A binder for the ribonuclease VapC from Alphaproteobacteria faces a chemically mixed site. Apolar side chains, which favor burial, lie among glutamines, small hydroxyl-bearing residues and an arginine, spread over helices and loops. The problem is to cover the apolar groups without leaving their polar neighbors stripped of water and short of partners.

Target sequence: MAGALLDTHALYWAVSGESRLSSQAVTVFGQSQTDGRLFISPISAWEMSLAAQKRVNALNFGNLSLEEWFSRARKQILFRPLPITQRIAIEAATVAKDTGHRDPADCYMIATARVRKIPVITRDAVILKIAASGYVSAIAC

Starting design, a helical minibinder of 72 residues: MSKKEKLLELLKELAEELKDDKEMKKIIKYAMIAVEKGNYYIAAIFIKHIESKDNKKAKKIVKKIEKVLKEE

Modelled complex:
């Protein structure tokens, strides 16, 4: 499998160091970086922006704006964004139908992974359960 | 010696010390690649995930690497 997609929390943890990643996730992370195929989705910027708007913000960006945080994060861990194409958007709607899981961010994340044929690095129990059936490839972090 | 050269020597020592740990060999390899490219932030990520268990010599090498990574 060529490359890997970080979900939003995995991205945050990789950059911040606030939580250890599993050994399996670190190995996949390292191979993907070496190959220039460590990816994120623009949906993560949307999710983090929504989280930053809450009065009780669970994420810590230090003194950086979110745009500055993403710019620094890209330099630090060398990820590449994968655009949301028409194909991925259509697939996200199919994911919602196929799985019954209607969280838009998760559907787009799963759709991106399916279209690009790469695993999602995630700790989300719902995504991991969907992956257990073979619907999408996932690496527990 | 340069920071890059110091780190690569220490990582080679660490790899030899942990040569029987297949998973740690991979992590050390990725740290070495990151150092060769001058990406010390990525190297530090990999070093934080090195598990030395009861190997006191490996633990000492990891501490030396962490110290060199903080230089400059």
């Amino acid at each position: 499998m060529a490359g890997a997609l970080l979900d939003t929390h995995a991205l945050y943890w990789a950059v911040s160091g606030e939580s250890r990643l599993s050994s399996q996730a670190v190995t996949v992370f390292g191979q993907s970086q070496t190959d220039g195929r460590l990816f994120i989705s623009p949906i993560s910027a949307w999710e983090m922006s929504l989280a930053a708007q809450k009065r009780v913000n669970a994420l810590n960006f230090g003194n950086l704006s979110l745009e500055e945080w993403f710019s620094r994060a890209r330099k630090q861990i060398l990820f590449r964004p994968l655009p949301i194409t028409q194909r991925i958007a259509i697939e996200a709607a199919t994911v919602a139908k196929d799985t019954g899981h209607r969280d838009p961010a998760d559907c787009y994340m799963i759709a991106t992974a399916r279209v690009r044929k790469i695993p999602v690095i995630t700790r989300d129990a719902v995504i991991l359960k969907i992956a257990a059936s073979g619907y999408v490839s996932a690496i527990a972090c | 010696m340069s920071k890059k050269e110091k780190l690569l020597e220490l990582l080679k020592e660490l790899a030899e010390e942990l040569k029987d740990d297949k998973e740690m060999k991979k992590i050390i390899k990725y740290a070495m690649i990151a150092v060769e490219k001058g990406n010390y932030y990525i190297a530090a990520i990999f070093i934080k995930h090195i598990e030395s268990k009861d190997n006191k010599k490996a633990k000492k090498i990891v501490k030396k690497i962490e110290k060199v990574l903080k230089e400059e």

All structures and effects here are computed rather than measured, each effect coming from a comparison of predicted interfaces. Every round mutates the current lead, the best binder up to that point.

## Round 1: Position 30

The mutation p.Tyr30Ser, in binder helix 2, underperforms the starting design in silico. It keeps a hydroxyl but removes the aromatic ring. Neither design has a dependable placement on the target, so no particular contact can be blamed.

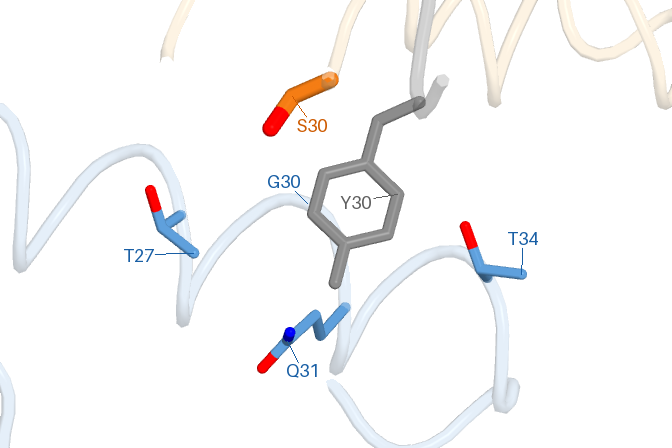
The site of p.Tyr30Ser, with the old side chain in gray, the new one in orange, and target Thr27, Gly30, Gln31 and Thr34 in blue. Here and below, any dashes link polar atoms that lie close in one sampled model; the text goes by what most predictions agree on, which may be fewer bonds.

## Round 2: Positions 41, 45 and 46

With p.Tyr41Arg, p.Ile45Val and p.Phe46Asn in helix 3, the modelled interface deteriorates. Aromatic rings give way to charged and polar groups, and an aliphatic side chain shrinks. Loss of apolar surface is a plausible cause, but the binding geometry remains uncertain.

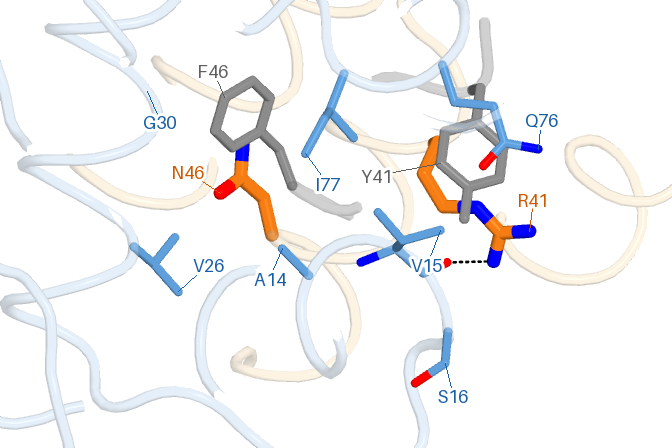
Mutations p.Tyr41Arg and p.Phe46Asn, with target Val15, Val26, Gly30, Gln76 and Ile77.

## Round 3: Positions 37, 41 and 42

The combination of p.Lys37Met, p.Tyr41Val and p.Ile42Glu is predicted to weaken binding. Helix 2 loses a positive charge, while helix 3 loses a ring and gains a carboxylate. There are no trustworthy contacts to show which change matters.

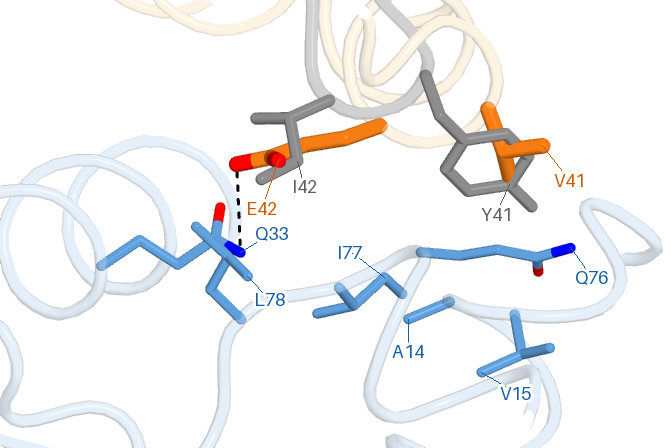
Mutations p.Ile42Glu and p.Tyr41Val, with target Val15, Gln33, Ile77 and Leu78.

## Round 4: Positions 41, 46 and 48

A variant carrying p.Tyr41Gln, p.Phe46Trp and p.Lys48Asp underperforms in silico. Along helix 3, an amide replaces one ring, another ring grows and a charge reverses. The complex is still too poorly defined to explain the result.

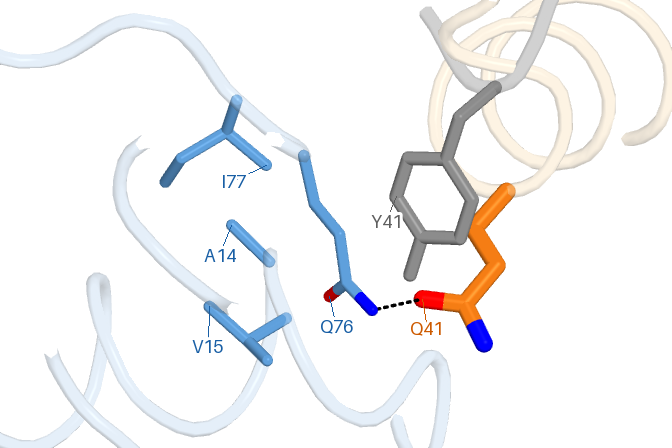
Mutation p.Tyr41Gln, with target Ala14, Val15, Gln76 and Ile77.

## Round 5: Position 42

On its own, p.Ile42Val leaves predicted binding essentially unchanged. Valine keeps the branched, apolar character of this helix 3 residue with one carbon fewer. Neither version docks convincingly, and the starting design remains the current lead.

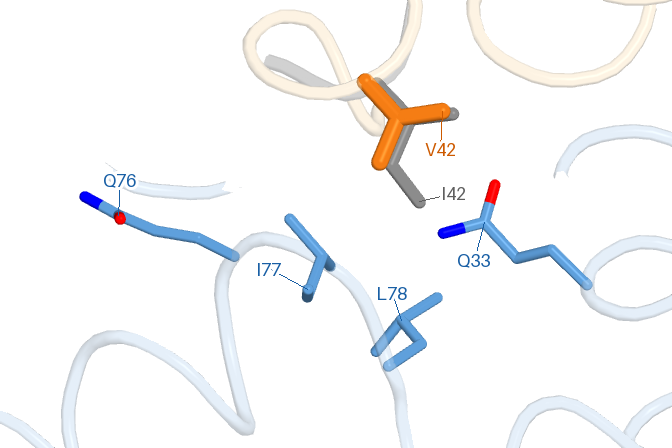
Mutation p.Ile42Val, with target Gln33, Gln76, Ile77 and Leu78.

## Round 6: Positions 30, 33 and 48

Together, p.Tyr30Gln, p.Ile33Trp and p.Lys48Ser are predicted to weaken binding. Aromatic bulk moves about a turn along helix 2, and helix 3 loses a positive charge. Again the binder has no settled orientation from which to read a cause.

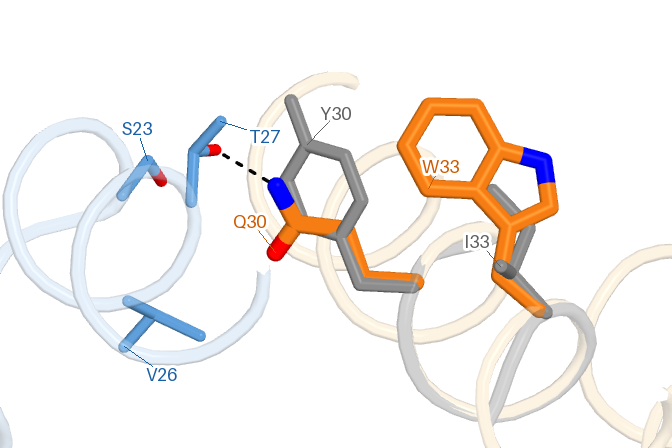
Mutations p.Tyr30Gln and p.Ile33Trp, with the old binder superposed on the new pose beside target Ser23, Val26 and Thr27.

## Round 7: Position 37

With p.Lys37Arg, the modelled interface improves greatly, and the variant becomes the current lead. The lysine design has no reliable placement, whereas Arg37, on helix 2, forms a hydrogen bond to the backbone of target Thr34 in a defined complex.

Both side chains are positive, so the difference probably lies in geometry. Arginine reaches farther and presents its donors on a flat guanidinium group, well suited to a backbone carbonyl. That interaction may help fix the binder in one orientation.

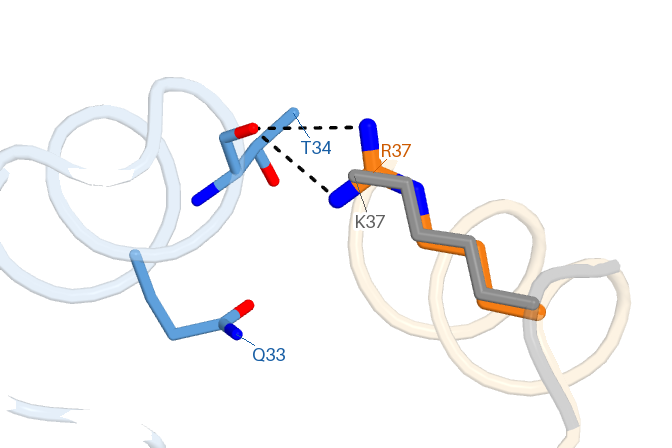
Mutation p.Lys37Arg, with target Gln33 and Thr34.

## Round 8: Histidine at position 41

The helix 3 mutation p.Tyr41His performs about as well as the current lead in silico and is not adopted. Like tyrosine, histidine hydrogen-bonds to the backbone of target Val15 and rests against Gln76, but the smaller ring loses Ile77. Elsewhere, binder Lys48 gains packing against target Arg20 while the backbone of binder His49 loses its hydrogen bond to that residue. These changes may roughly cancel.

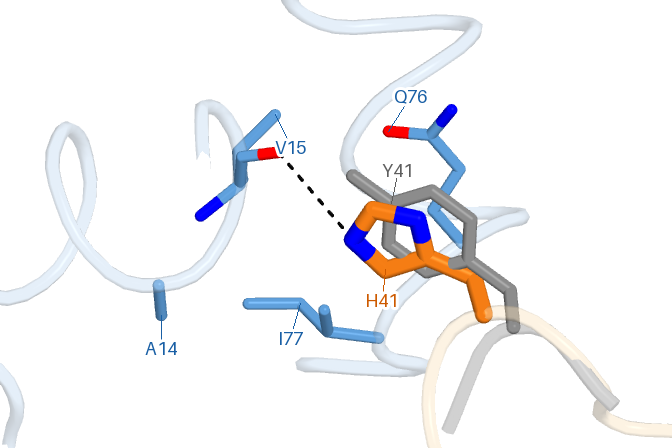
Mutation p.Tyr41His, with target Ala14, Val15, Gln76 and Ile77.

## Round 9: Phenylalanine at position 41

The mutation p.Tyr41Phe is predicted to strengthen binding and is carried forward. Removing the hydroxyl ends the hydrogen bond to the backbone of target Val15, but the ring now lies against Val15 as well as Gln76 and Ile77. An interfacial hydrogen bond must repay the cost of taking its partners out of water. This one is apparently worth less than a fully apolar ring in the same place.

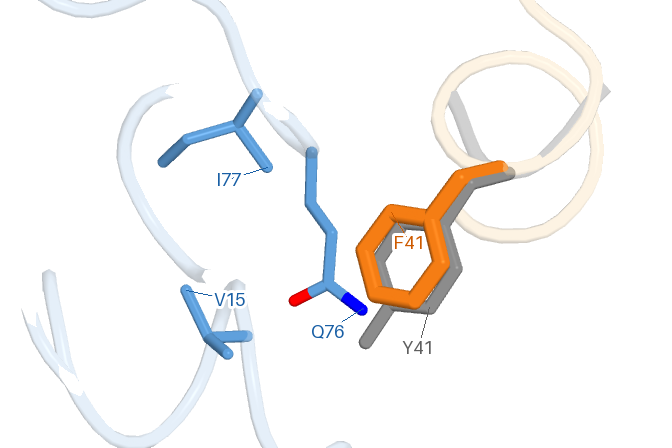
Mutation p.Tyr41Phe, with target Val15, Gln76 and Ile77.

## Round 10: Position 42 in a new background

Repeated on the current lead, p.Ile42Val makes no appreciable difference to predicted binding and is set aside. The shorter side chain still meets target Gln33 and Ile77 but no longer reaches Leu78. Binder Asn39, in a loop, gains a hydrogen bond to the backbone of target Gln76, while binder Lys48 loses its bond to the backbone of target Gly17. The trade appears even.

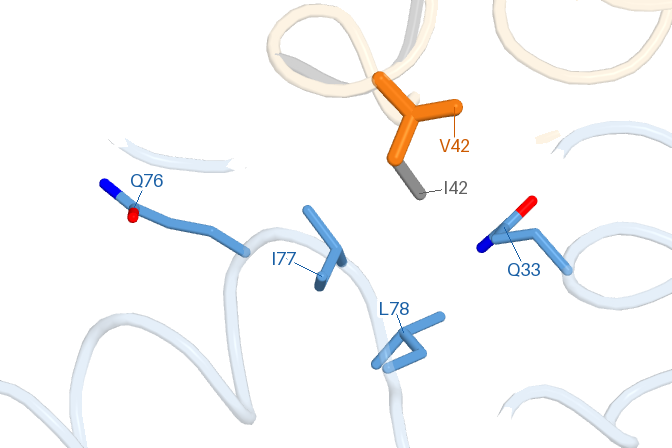
Mutation p.Ile42Val beside target Gln33, Gln76, Ile77 and Leu78.

## Round 11: Position 52

In helix 3, p.Ser52Gln is neutral in silico, and the current lead stands. Serine makes no lasting contact, whereas the longer glutamine lies against target Arg20. Binder His49 gains packing and a hydrogen bond with target Ser23 but stops packing against Leu21. Target Arg20 also loses a salt bridge to binder Glu51 and a hydrogen bond to the backbone of binder Lys48, which may offset the gains.

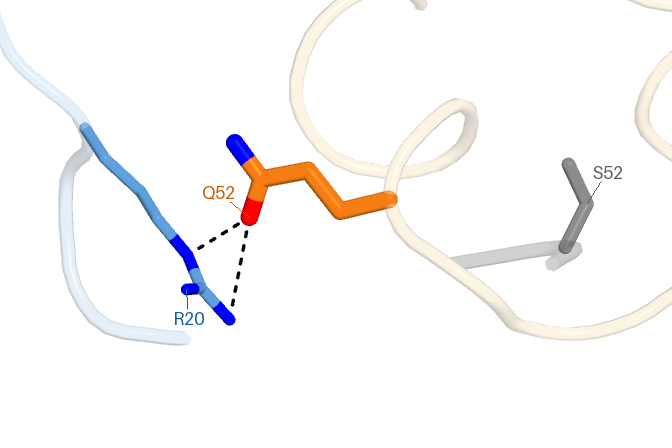
Mutation p.Ser52Gln and target Arg20, with the old binder superposed on the new pose.

## Round 12: Positions 26, 42 and 52

When p.Lys26Glu accompanies p.Ile42Val and p.Ser52Gln, the modelled interface improves, and all three enter the current lead. On helix 2, Glu26 settles against target Thr27, which lysine only grazes. Val42 again keeps target Gln33 and Ile77 while releasing Leu78, and Gln52 hydrogen-bonds to the backbone of target Ser19.

Binder Asn39 bonds to the backbone of target Gln76, and binder His49 trades packing against target Leu21 for packing and a hydrogen bond with Ser23. Binder Lys48 loses its bonds to target Gly17 and Arg20. Because p.Ile42Val and p.Ser52Gln are each neutral alone, the gain may come from Glu26 or from the combination; no variant tests Glu26 by itself.

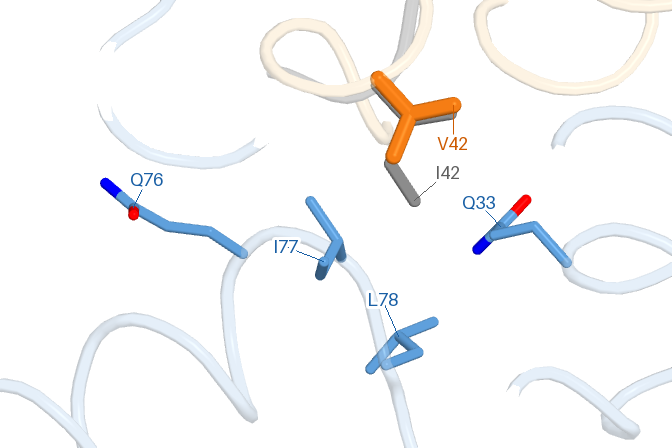
The p.Ile42Val site, with target Gln33, Gln76, Ile77 and Leu78.

## Round 13: Positions 51, 62 and 72

The set p.Glu51Ala, p.Val62Ala and p.Glu72Asp outperforms the current lead in silico and is retained. These positions lie in helix 3, helix 4 and the C-terminal tail, and none holds a persistent target contact in either design. Binder Lys48 does regain its hydrogen bond to the backbone of target Gly17. Alanine favors helices, so an indirect effect on the binder's shape is conceivable, but contacts at the mutated positions do not explain the gain.

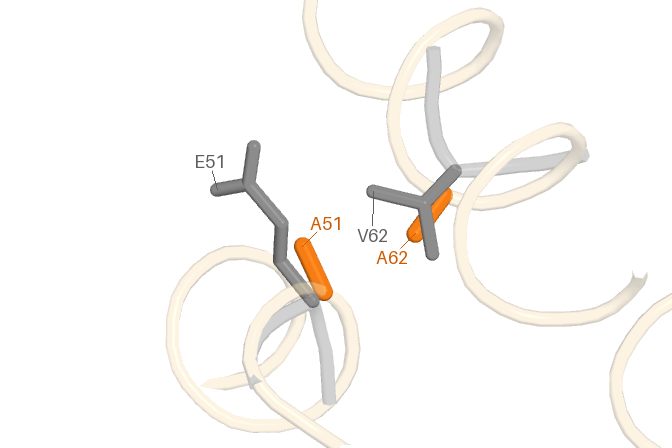
Mutations p.Glu51Ala and p.Val62Ala, with no target residue near enough to draw.

## Round 14: Position 45

The mutation p.Ile45Lys is predicted to weaken binding and is discarded. Isoleucine, in the middle of helix 3, packs against target Phe29. Lysine gives up that contact and bonds to the backbone of target Gly17, while binder Lys48 and His49 lose their bonds to the target backbone at Gly17 and Leu21, respectively. The new amine seems merely to take over a neighbor's partner, at the price of apolar packing.

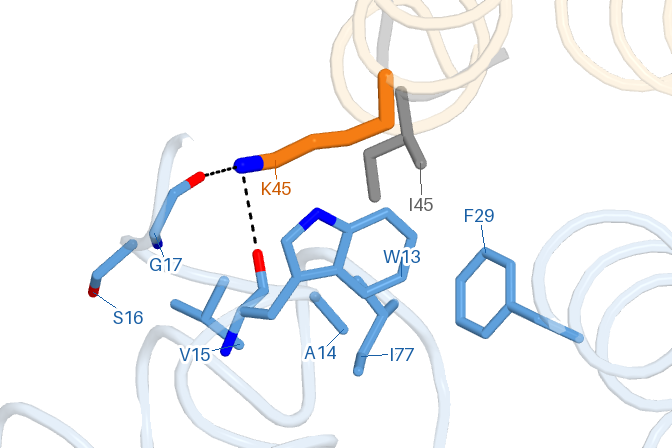
Mutation p.Ile45Lys, with target Trp13, Val15, Gly17, Phe29 and Ile77.

## Round 15: Position 64

With p.Lys64Arg, the modelled interface holds steady, and the current lead is unchanged. Neither side chain engages the target consistently from this position in helix 4. The contrast with round 7 suggests that arginine's advantage over lysine depends on having a partner within reach.

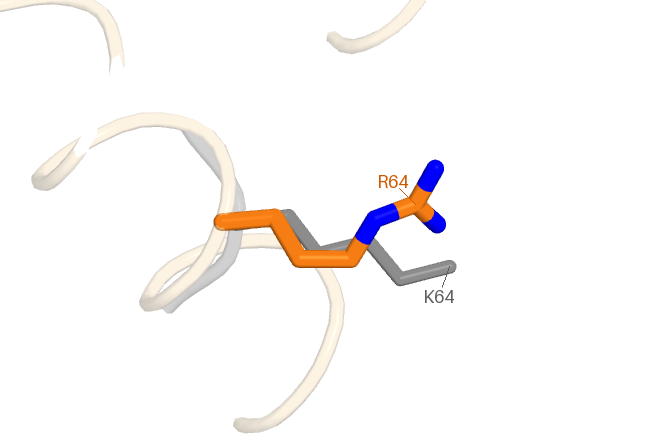
Mutation p.Lys64Arg, with no target residue close enough to show.

## Round 16: Positions 32, 36 and 46

Combining p.Met32Ile, p.Glu36Lys and p.Phe46Leu has little effect on predicted binding, and none is kept. The two helix 2 positions have no stable target contact before or after. On helix 3, Phe46 spans target Val26, Phe29 and Gly30, whereas leucine reaches only Phe29. New packing between binder Tyr30 and target Thr34 may compensate.

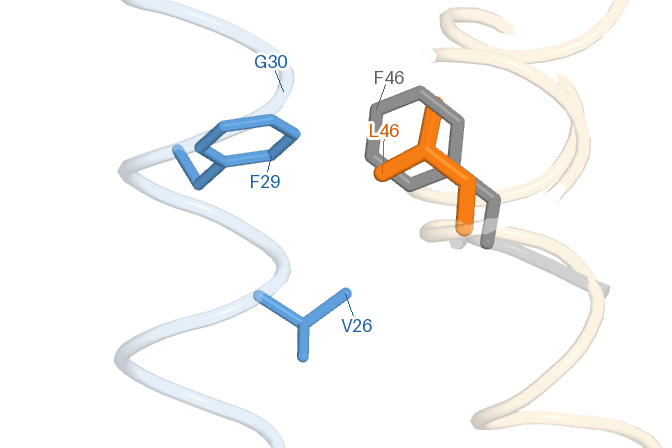
Mutation p.Phe46Leu, with target Val26, Phe29 and Gly30.

## Round 17: Positions 26, 48 and 52

After p.Glu26Phe, p.Lys48Asn and p.Gln52Met, the modelled interface deteriorates sharply, and the variant is dropped. Phe26 only brushes target Thr27, against which glutamate packs. The shorter Asn48 loses lysine's hydrogen bond to the backbone of target Gly17. In the current lead, Gln52 packs against and hydrogen-bonds to target Arg20, but methionine, lacking the amide, hardly meets it. Binder Glu23 also loses its hydrogen bond to target Ser23. The combined loss of polar contacts is a likely cause, though no single mutation can be held responsible.

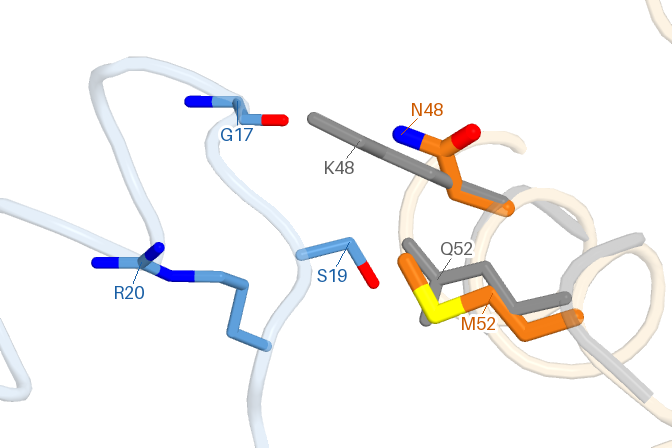
Mutations p.Gln52Met and p.Lys48Asn, with target Gly17, Ser19 and Arg20.

## Round 18: Position 46

Taken alone, p.Phe46Leu roughly matches the current lead in silico and does not replace it. Leucine again keeps target Phe29 and loses Val26 and Gly30. Binder Tyr30 shifts its packing from target Thr27 to Thr34, and binder Glu23 loses its bond to target Ser23. An apolar contact with Phe29 may be enough here, even without an aromatic ring.

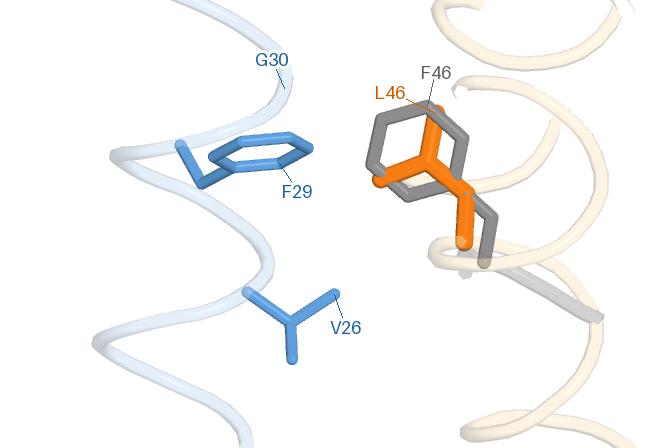
Mutation p.Phe46Leu beside target Val26, Phe29 and Gly30.

## Round 19: Position 27

The helix 2 mutation p.Ile27Met is predicted to weaken binding severely and is rejected. Methionine keeps isoleucine's contact with target Val26 and also reaches Ser23. Binder Tyr30 gains packing against target Thr34, and binder Glu23 loses its bond to target Ser23. Both of these secondary changes also occur in the neutral round 18, so the contacts do not account for so large a drop. Possibly the compact, β-branched isoleucine supports a fit that the longer, more flexible methionine disturbs.

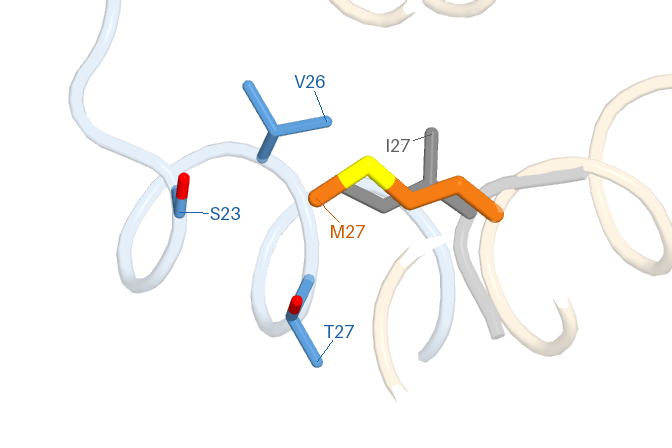
Mutation p.Ile27Met, with target Ser23, Val26 and Thr27.

## What the predictions favor

The best design overall is that of round 13, carrying p.Lys26Glu, p.Lys37Arg, p.Tyr41Phe, p.Ile42Val, p.Glu51Ala, p.Ser52Gln, p.Val62Ala and p.Glu72Asp. It far outperforms the starting design in silico, and its interface is predicted with confidence.

Final sequence: MSKKEKLLELLKELAEELKDDKEMKEIIKYAMIAVERGNYFVAAIFIKHIAQKDNKKAKKIAKKIEKVLKED

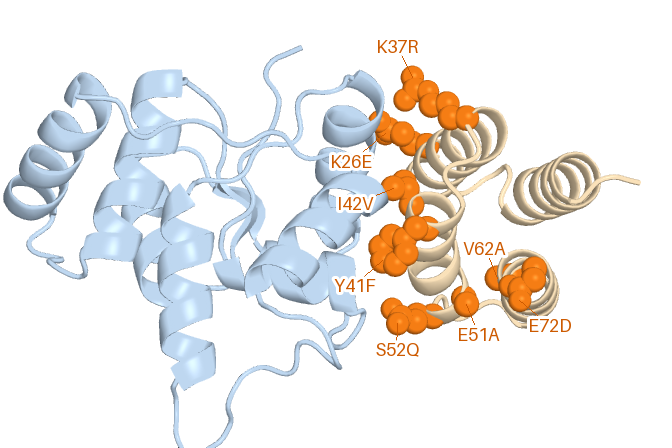
The whole final complex, with the target in pale blue, the binder in pale orange and the side chains that differ from the start as orange spheres.

The predictions favor a largely apolar face built from binder helices 2 and 3. On helix 3, Phe41 covers target Val15, Gln76 and Ile77 and is preferred to tyrosine or histidine. Position 42 accepts valine or isoleucine against target Gln33 and Ile77. Target Phe29 is met by Ile45 and by either phenylalanine or leucine at position 46. On helix 2, Ile27 meets target Val26, Tyr30 lies across target Thr27, Gly30 and Gln31, and Ile33 meets target Thr34.

Around this face, they favor polar side chains that reach hydrogen-bond partners, often in the target's backbone. Arginine at position 37, bonding to target Thr34, has the clearest support. Binder Asn39, Lys48 and His49 bond to the target backbone at Gln76, Gly17 and Leu21, respectively. Binder Glu23 and His49 engage target Ser23, Glu26 rests against target Thr27, and Gln52 pairs with target Arg20, although the individual benefit of these contacts is unproven.

The changes to avoid, by these predictions, are lysine at position 45, methionine at position 27, polar replacement of the rings at 41 and 46 together with a shortened 45, and joint removal of Glu26, Lys48 and Gln52.